User: The target is a bacterial HigA-family addiction module antidote protein, possibly a single domain of it: MAQSIDKYKEHSGTLLKDRFLEPFRLTTQALSRATSIDEVLLNQIIEGSLEIDPDTGLRLANYFGLSDDYFFRVKRVHDLS

The starting binder is an antibody Fv: VH: QVQLVQSGAEVKKPGSSVKVSCKASGGSIRYQRLSWVRQAPGQGLEWMGWIMLIIEATNYAQKFQGRVIITADESSNTAYMELNSLKSEDTAVYYCAKFERPESDEDSDPGLLGMGIWGQGTMVTVSS VL: DIVLTQTPLSLPVSLGDQASISCRSSQSLLLNDGNNGLHWYLQKPGQSPKLLIYKASNRYSGVPDRFSGSGSGTDFTLKISRVEAEDLGVYFCSQTKSLKRITFGAGTKLELK

The predicted pose of the binder on its target:
Amino acid sequence: MAQSIDKYKEHSGTLLKDRFLEPFRLTTQALSRATSIDEVLLNQIIEGSLEIDPDTGLRLANYFGLSDDYFFRVKRVHDLS
Amino acid sequence: QVQLVQSGAEVKKPGSSVKVSCKASGGSIRYQRLSWVRQAPGQGLEWMGWIMLIIEATNYAQKFQGRVIITADESSNTAYMELNSLKSEDTAVYYCAKFERPESDEDSDPGLLGMGIWGQGTMVTVSS
Amino acid sequence: DIVLTQTPLSLPVSLGDQASISCRSSQSLLLNDGNNGLHWYLQKPGQSPKLLIYKASNRYSGVPDRFSGSGSGTDFTLKISRVEAEDLGVYFCSQTKSLKRITFGAGTKLELK
């Protein structure tokens, strides 16, 4: 519970970039190949022009070994703040 | 290059708890996916769970859900595994291990590289 | 959970022999990029496991070229072209197709006849 509030105040695209891509040394191209998410969609998410939808969130969560609702919880906290 | 050094051997009674530490050097644990793996005497390897601080996430193997707590302290660069309600079958060597991170954009999946760096192991003996 | 079945469980050899160890998975380990989430470890007596092969066929840093891995999907093989004394120990396969449910094979003990 406590871990979700502070970390989820970020824009979901900023979270994906700063907490996932950069620390894992992943490009959007490499992540696209690993998850089958269109690279254009990933770029749009990172720049904030597209929200992470449930299917995209599930694919990302499965790839990173996270709970199925991890990226859904991130979206909810960001929207409430 | 990250190195992992674990706390010393422990002898415990059934029903008690044990907390094993794993101190990293050569890099911050904030960016590492650190696993705990155990091995009972004469037996194979059994994954217990992992932690990764940068994404504030833990994941536990179903067998240990409710009994294991994996934590980490960034300021001391140390990860911990606590196993509660110990039984004699929990007698094992407990290892911490680090997943490899990609060296280049072409090797993008951190989980695909396996666990390349292992601690020396901590023997935990549970005796009645 | 993805079950990994190793055969044989014990493999007696003479030094200089070729050795072959099988790992079969209950589910495909093939990933979207064409790689397989299957890895091989060696645990020598009294030591921590050491990574040998990652992504089915890639040798980890410092691993001699007498070790090779092959296979895709559900069937994987580790081969040692000429067994040396330092190769003795227990070999484990492991899968990371699912980082939520990492599993290991039961191990194959490579030992002298």
């Amino acid at each position: 519970m406590a871990q979700s509030i502070d970390k989820y105040k970020e824009h979901s695209g900023t979270l994906l970039k700063d907490r996932f891509l950069e620390p894992f040394r992943l490009t959007t191209q490499a992540l696209s190949r690993a998850t089958s998410i269109d690279e254009v969609l990933l770029n749009q998410i990172i720049e904030g022009s597209l929200e992470i939808d449930p299917d995209t969130g599930l694919r990302l969560a499965n790839y990173f070994g996270l709970s199925d609702d991890y990226f859904f919880r991130v979206k909810r906290v960001h929207d409430l703040s | 290059q990250v190195q992992l050094v674990q706390s010393g051997a422990e002898v415990k009674k059934p029903g008690s708890s044990v907390k094993v530490s794993c101190k990293a050097s050569g890099g911050s644990i904030r960016y590492q996916r650190l696993s705990w793996v155990r091995q009972a005497p004469g037996q194979g390897l059994e994954w217990m769970g992992w932690i990764m601080l940068i994404i504030e996430a833990t994941n536990y193997a179903q067998k240990f859900q409710g009994r294991v707590i994996i934590t980490a302290d960034e300021s001391s660069n140390t990860a911990y595994m606590e196993l509660n309600s110990l039984k004699s079958e929990d007698t094992a060597v407990y290892y911490c291990a680090k997943f490899e991170r990609p060296e280049s954009d072409e090797d993008s999946d951190p989980g695909l590289l396996g666990m390349g760096i292992w601690g020396q192991g901590t023997m935990v003996t549970v005796s009645s | 959970d993805i079950v990994l079945t190793q055969t044989p469980l014990s493999l007696p050899v003479s030094l200089g022999d070729q050795a072959s160890i099988s790992c079969r998975s209950s589910q495909s380990l093939l990933l979207n990029d064409g790689n397989n989430g299957l890895h091989w470890y060696l645990q020598k007596p009294g030591q921590s496991p050491k990574l040998l092969i990652y992504k089915a066929s890639n040798r980890y840093s410092g691993v001699p070229d007498r070790f090779s891995g092959s296979g895709s999907g559900t069937d994987f093989t580790l081969k040692i072209s000429r067994v040396e004394a330092e190769d003795l120990g227990v070999y484990f396969c492991s899968q990371t197709k699912s980082l939520k449910r990492i599993t290991f094979g039961a191990g194959t003990k490579l030992e002298l006849k």

Where does it sit?

Expert: It covers a largely helical surface, including target R19 to F24 and N62 to D68. HC CDR-H2 lies against target R19, F20 and L66, HC CDR-H3 reaches F24 and Y63, and LC CDR-L3 sits by G65. Numbering is sequential along each chain. Every structure here, and every gain, loss or lack of change, is a computational estimate rather than a measurement.

User: What happens with HC D109T, HC P110K and LC L99S together?

Expert: The predicted effect is negative. HC D109 hydrogen-bonds to target Y63, HC P110 rests on F24, and LC L99 covers G65. After the edits the binder cannot be placed reliably, so there are no new contacts to compare and no single edit to blame.

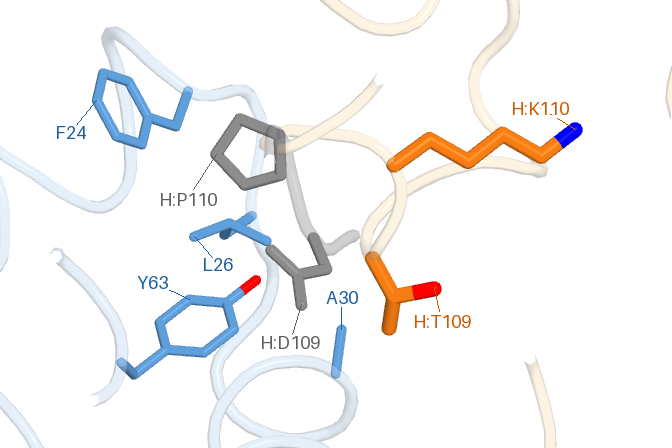
HC D109T and P110K near target F24 and Y63, with old side chains gray, new ones orange and target residues blue. Here and below, any dashes link polar atoms that lie close in one sampled model; the description keeps to bonds found in a majority of the models.

User: And HC P110G alone?

Expert: Predicted affinity is essentially unchanged. Without the proline ring, this position only grazes target F24, L26 and Y63, and HC Y31 loses its contact with target P23. Those contacts seem dispensable at this stage.

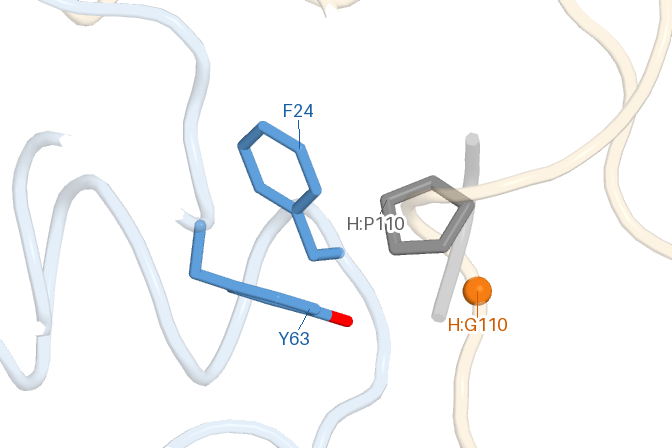
HC P110G beside target F24 and Y63.

User: What about HC I54V, N59I and P102R?

Expert: The predicted effect is neutral. The smaller HC V54 keeps the backbone hydrogen bond to target R19 and the contact with P23, but no longer lies against R19. HC I59 cannot make asparagine's hydrogen bond to the target G65 backbone, and HC R102 finds no lasting partner. The working design is still the starting one.

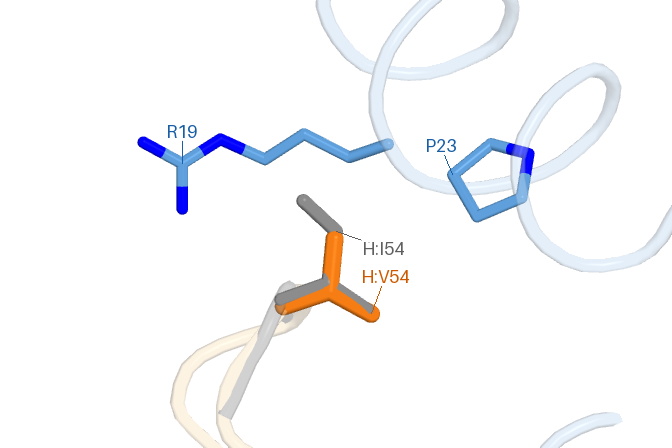
HC I54V beside target R19 and P23.

User: How does HC E56Q do?

Expert: No real change in affinity is expected. The salt bridge to target R19 goes, and the glutamine rests against target Q3 instead. A new salt bridge between HC D105 and target R25 may compensate.

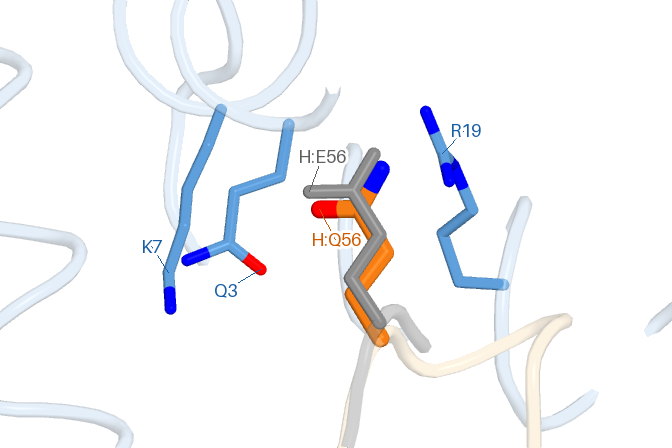
HC E56Q with target Q3, K7 and R19.

User: And LC K100N?

Expert: This step is also predicted to be neutral. The lysine forms a salt bridge with target D68, hydrogen-bonds to N62 and the L66 backbone, and lies along G65 and L66. The short asparagine only brushes target M1 and G65, and HC D109 loses its hydrogen bond to Y63. The contacts do not explain why this costs so little.

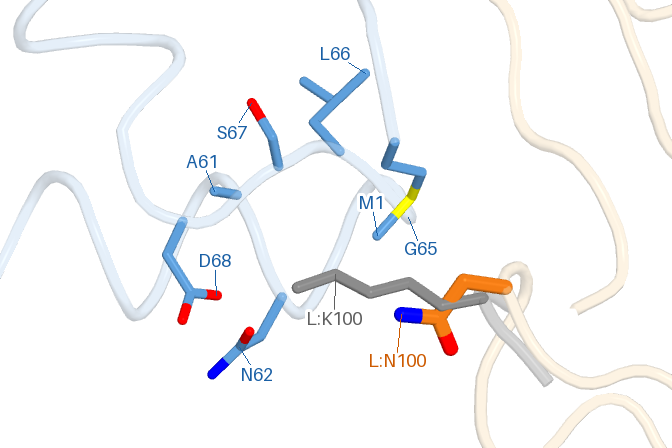
LC K100N near target N62, G65, L66 and D68.

User: What does HC D105A do?

Expert: It leaves predicted affinity about level. The aspartate has no persistent partner, and the alanine just skims target R25 and T27. Elsewhere, HC P102 gains a backbone hydrogen bond to R25 and HC P110 reaches Y63 and F64, while HC Y31 leaves P23.

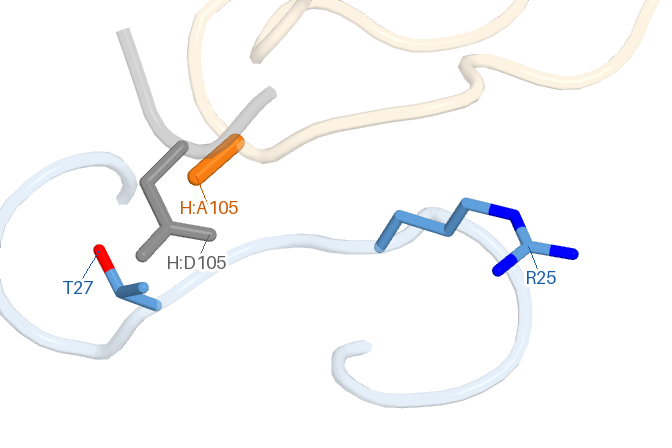
HC D105A near target R25 and T27.

User: What about HC R101T with LC L99E and K100R?

Expert: The combination is expected to reduce affinity. Beforehand, HC R101 hydrogen-bonds to the target P23 backbone, and LC L99 and K100 both lie on G65. Afterwards no dependable binding geometry emerges. A charge in place of the LC L99 leucine could be costly, but this step does not isolate it.

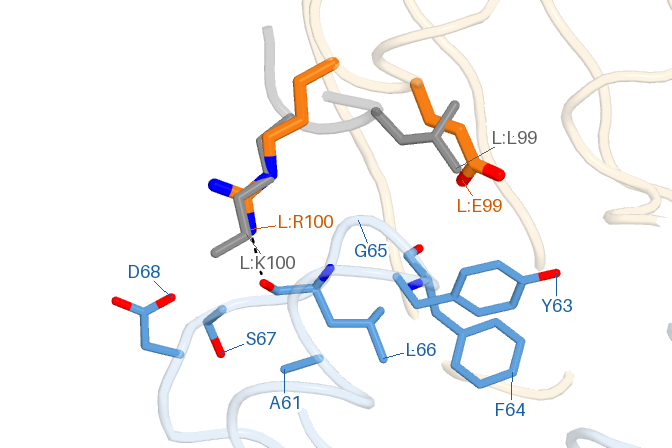
LC K100R and L99E near target F64, G65, L66 and D68.

User: And HC E56D and E106W with LC N32D?

Expert: The predicted effect is negligible. The shorter HC D56 loses the salt bridge to target R19, and LC D32 loses the hydrogen bond to the A34 backbone, which an aspartate side chain cannot donate. HC W106 adds contact with target R25 and T27, perhaps balancing those losses.

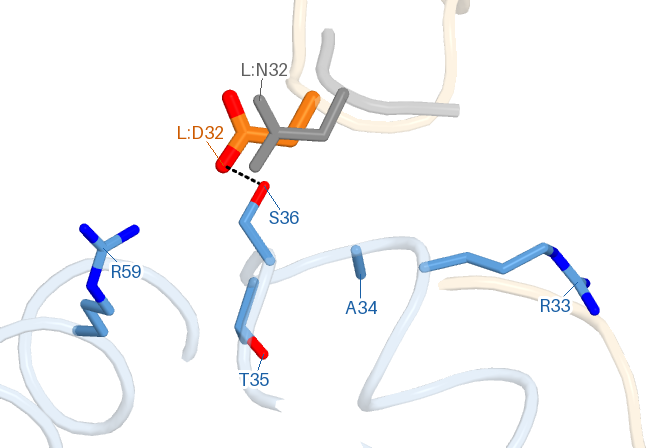
LC N32D near target R33, A34, T35 and S36.

User: What happens with HC I55L?

Expert: It is expected to enhance affinity, and it enters the working design. Both residues nestle against target R19, F20 and L66 and make a backbone hydrogen bond to Y70. With the partners unchanged, the inference is a better fit: leucine branches farther from the backbone, which may suit this largely hydrophobic patch.

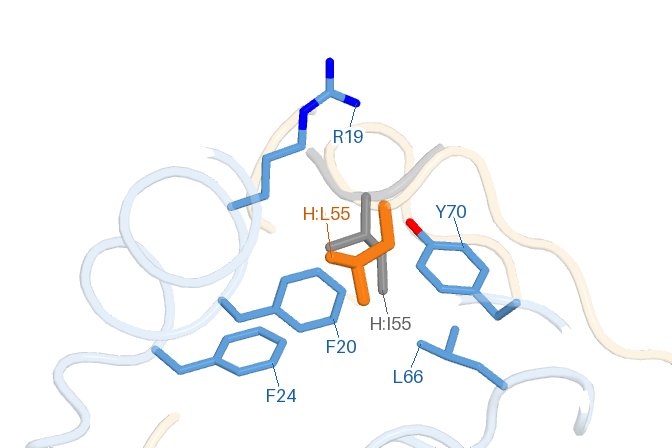
HC I55L among target R19, F20, F24, L66 and Y70.

User: And HC S108K on that background?

Expert: Predicted affinity stays about the same. The serine now hydrogen-bonds to the target R25 backbone and touches L26. Lysine gives up that bond but lies along both residues, apparently an even trade.

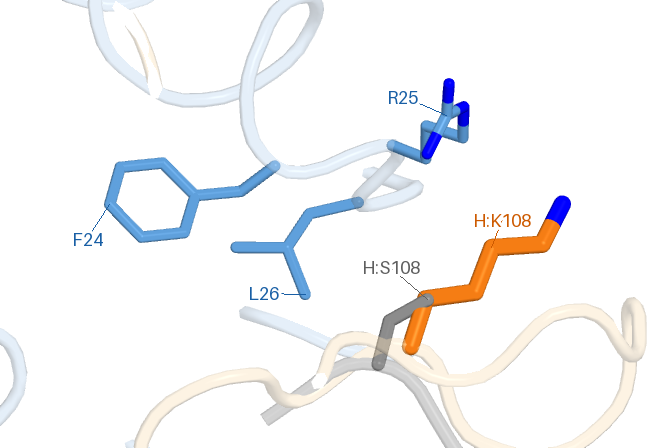
HC S108K beside target F24, R25 and L26.

User: What about HC L55I and D109N with LC N32S?

Expert: The predicted effect is negative. HC I55 loses contact with target L66, and HC N109 no longer rests on Y63. LC S32 hydrogen-bonds to the backbone of target R33 and A34, but lacks the asparagine's close packing against A34. Undoing the favorable HC leucine probably contributes, though the other edits may too.

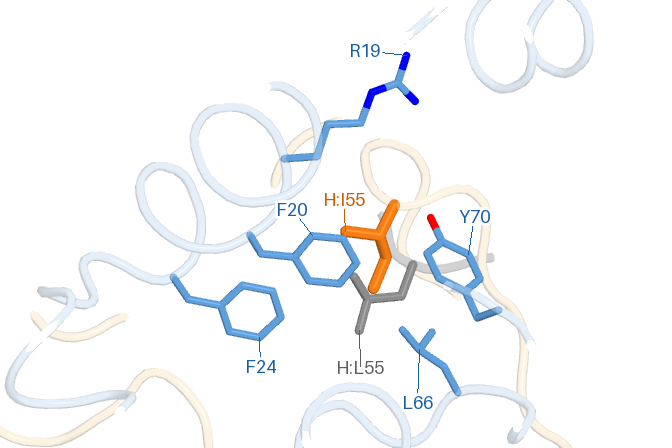
HC L55I among target R19, F20, F24, L66 and Y70.

User: How does HC P102A fare?

Expert: Little change in affinity is expected. The proline only grazes target R25, and the alanine makes no consistent contact. HC P110 also slips off target F24, and LC N32 stops leaning on A34, without an evident penalty.

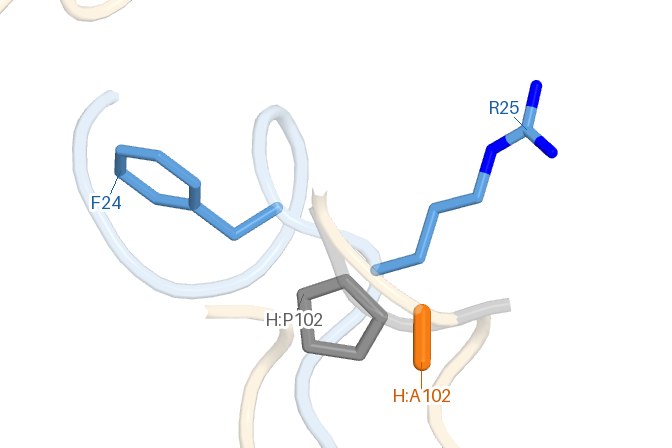
HC P102A near target F24 and R25.

User: And HC S108D?

Expert: Again the predicted effect is neutral. Aspartate loses the serine's hydrogen bond to the target R25 backbone and only brushes L26 and Y63. Since either charge is tolerated here, the position seems undemanding.

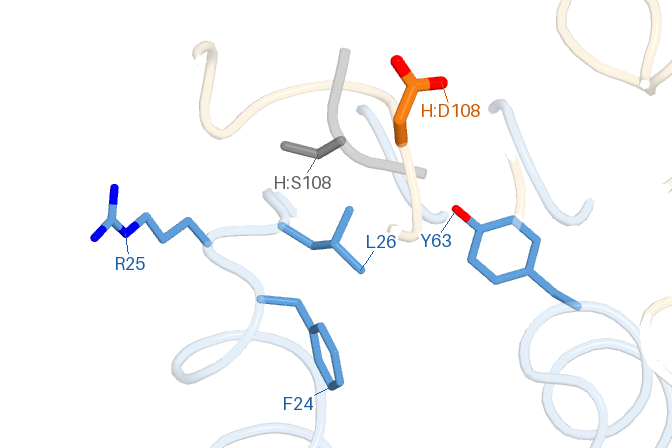
HC S108D near target R25, L26 and Y63.

User: What does HC N59L do?

Expert: This edit is expected to reduce affinity. The asparagine hydrogen-bonds to the target G65 backbone, whereas leucine has no polar group and hardly reaches that residue. The lost bond may matter, but it is not a full explanation: HC N59I also lost it in a neutral step, where side-chain shape or the accompanying edits may have made the difference.

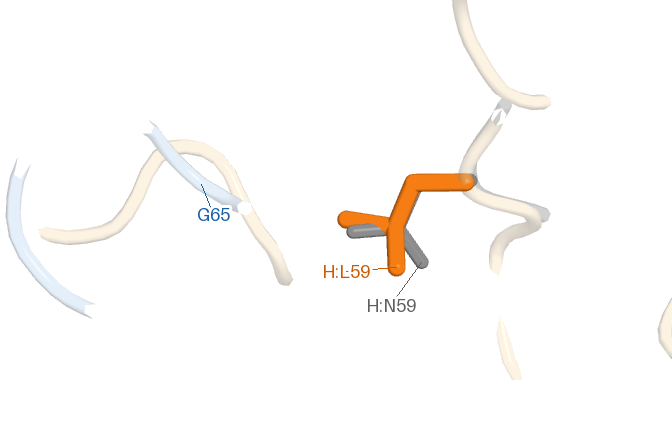
HC N59L beside target G65.

User: What about HC I54L and R101I with LC K100R?

Expert: The predicted effect is positive, and all three join the working design. HC L54 keeps the contacts with target R19 and P23. HC I101 gives up the hydrogen bond to the P23 backbone and only lightly touches P23 and F24, but it removes a positive charge close to target R25. LC R100 keeps the D68 salt bridge, the L66 backbone bond and the G65 contact, while losing the bond to N62 and the packing against L66. Relief of charge repulsion is plausible, but no edit can be credited alone.

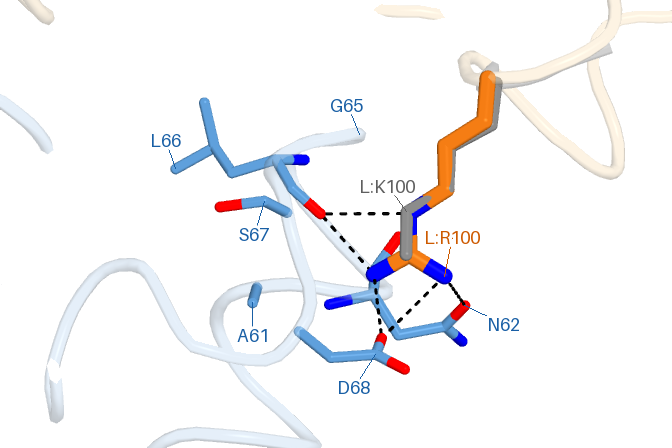
LC K100R near target N62, G65, L66 and D68.

User: And HC S108N?

Expert: No appreciable shift in affinity is predicted. The hydrogen bond to the target R25 backbone disappears, and the asparagine skims target A30 and R33. As with lysine and aspartate, losing that bond seems to cost little.

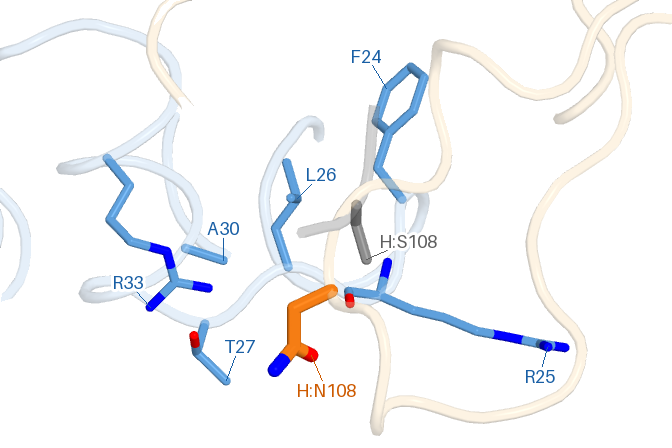
HC S108N near target R25, A30 and R33.

User: What happens with LC D33N?

Expert: It is expected to enhance affinity, so the working design takes it on. The aspartate rests against target R33, while the asparagine contacts both R33 and A34. HC P102 gains a backbone hydrogen bond to target R25, and LC N32 loses its packing against A34. Removing an acid beside an arginine might look unhelpful, but there was no salt bridge, and a neutral amide may be easier to bury.

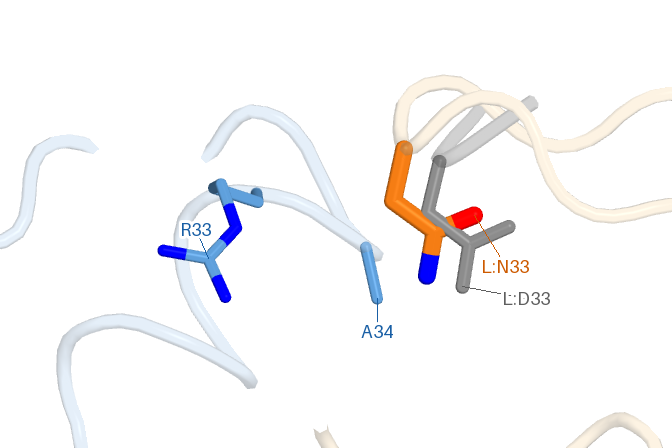
LC D33N beside target R33 and A34.

User: And HC Y31D, I101D and G111L?

Expert: The predicted effect is strongly negative. HC position 31 has no stable contact either way. HC I101, by now settled against target F24 and R25, becomes an aspartate with no lasting partner. HC L111 touches target F24, Y63 and F64 but loses the glycine's backbone hydrogen bond to Y63. HC P102 moves onto F24 and R25, while HC P110 leaves Y63 and F64, and HC R33 loses its bond to the F64 backbone. Crowding by the leucine and the loss of a hydrophobic contact are both plausible causes, and this step cannot separate them.

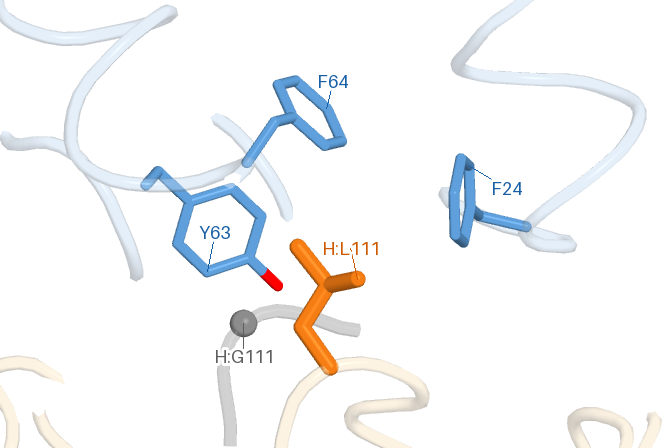
HC G111L among target F24, Y63 and F64.

User: Which design is best overall?

Expert: The one carrying HC I54L, I55L and R101I with LC D33N and K100R. Its predicted affinity is far better than the starting design's, and confidence in its modelled interface is moderate.

Its sequence is: VH: QVQLVQSGAEVKKPGSSVKVSCKASGGSIRYQRLSWVRQAPGQGLEWMGWIMLLLEATNYAQKFQGRVIITADESSNTAYMELNSLKSEDTAVYYCAKFEIPESDEDSDPGLLGMGIWGQGTMVTVSS VL: DIVLTQTPLSLPVSLGDQASISCRSSQSLLLNNGNNGLHWYLQKPGQSPKLLIYKASNRYSGVPDRFSGSGSGTDFTLKISRVEAEDLGVYFCSQTKSLRRITFGAGTKLELK

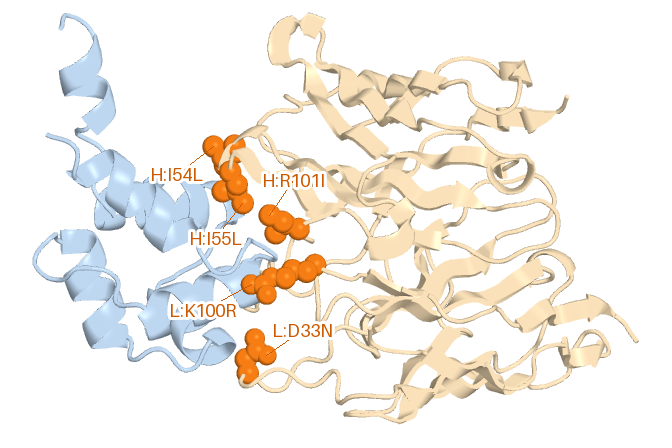
The final complex, with the target pale blue, the binder pale orange and side chains that differ from the start as orange spheres.

User: So what does this target want from a binder?

Expert: The predictions favor hydrophobic side chains over target F20, P23, F24, Y63, F64 and L66. The clearest case is leucine at HC 55. HC M52, L54, I101 and P110 and LC L99 complete that cover, with HC W50 over target G65, though their individual worth is less certain.

Around this core, the favored design has HC R33 and N59 bonding to the target F64 and G65 backbone, a small HC G111 bonding to Y63, and a neutral amide at LC 33. LC R100 pairs with target D68 and HC D107 with target R33, but salt bridges are not always decisive: those from HC 56 and LC 100 could be lost with little predicted change. HC 108 is tolerant too.

The predictions argue against leucine at HC 59. They also suggest caution with an acid at HC 101, bulk at HC 111 and polar replacements for LC L99, although each of those appears only alongside other edits.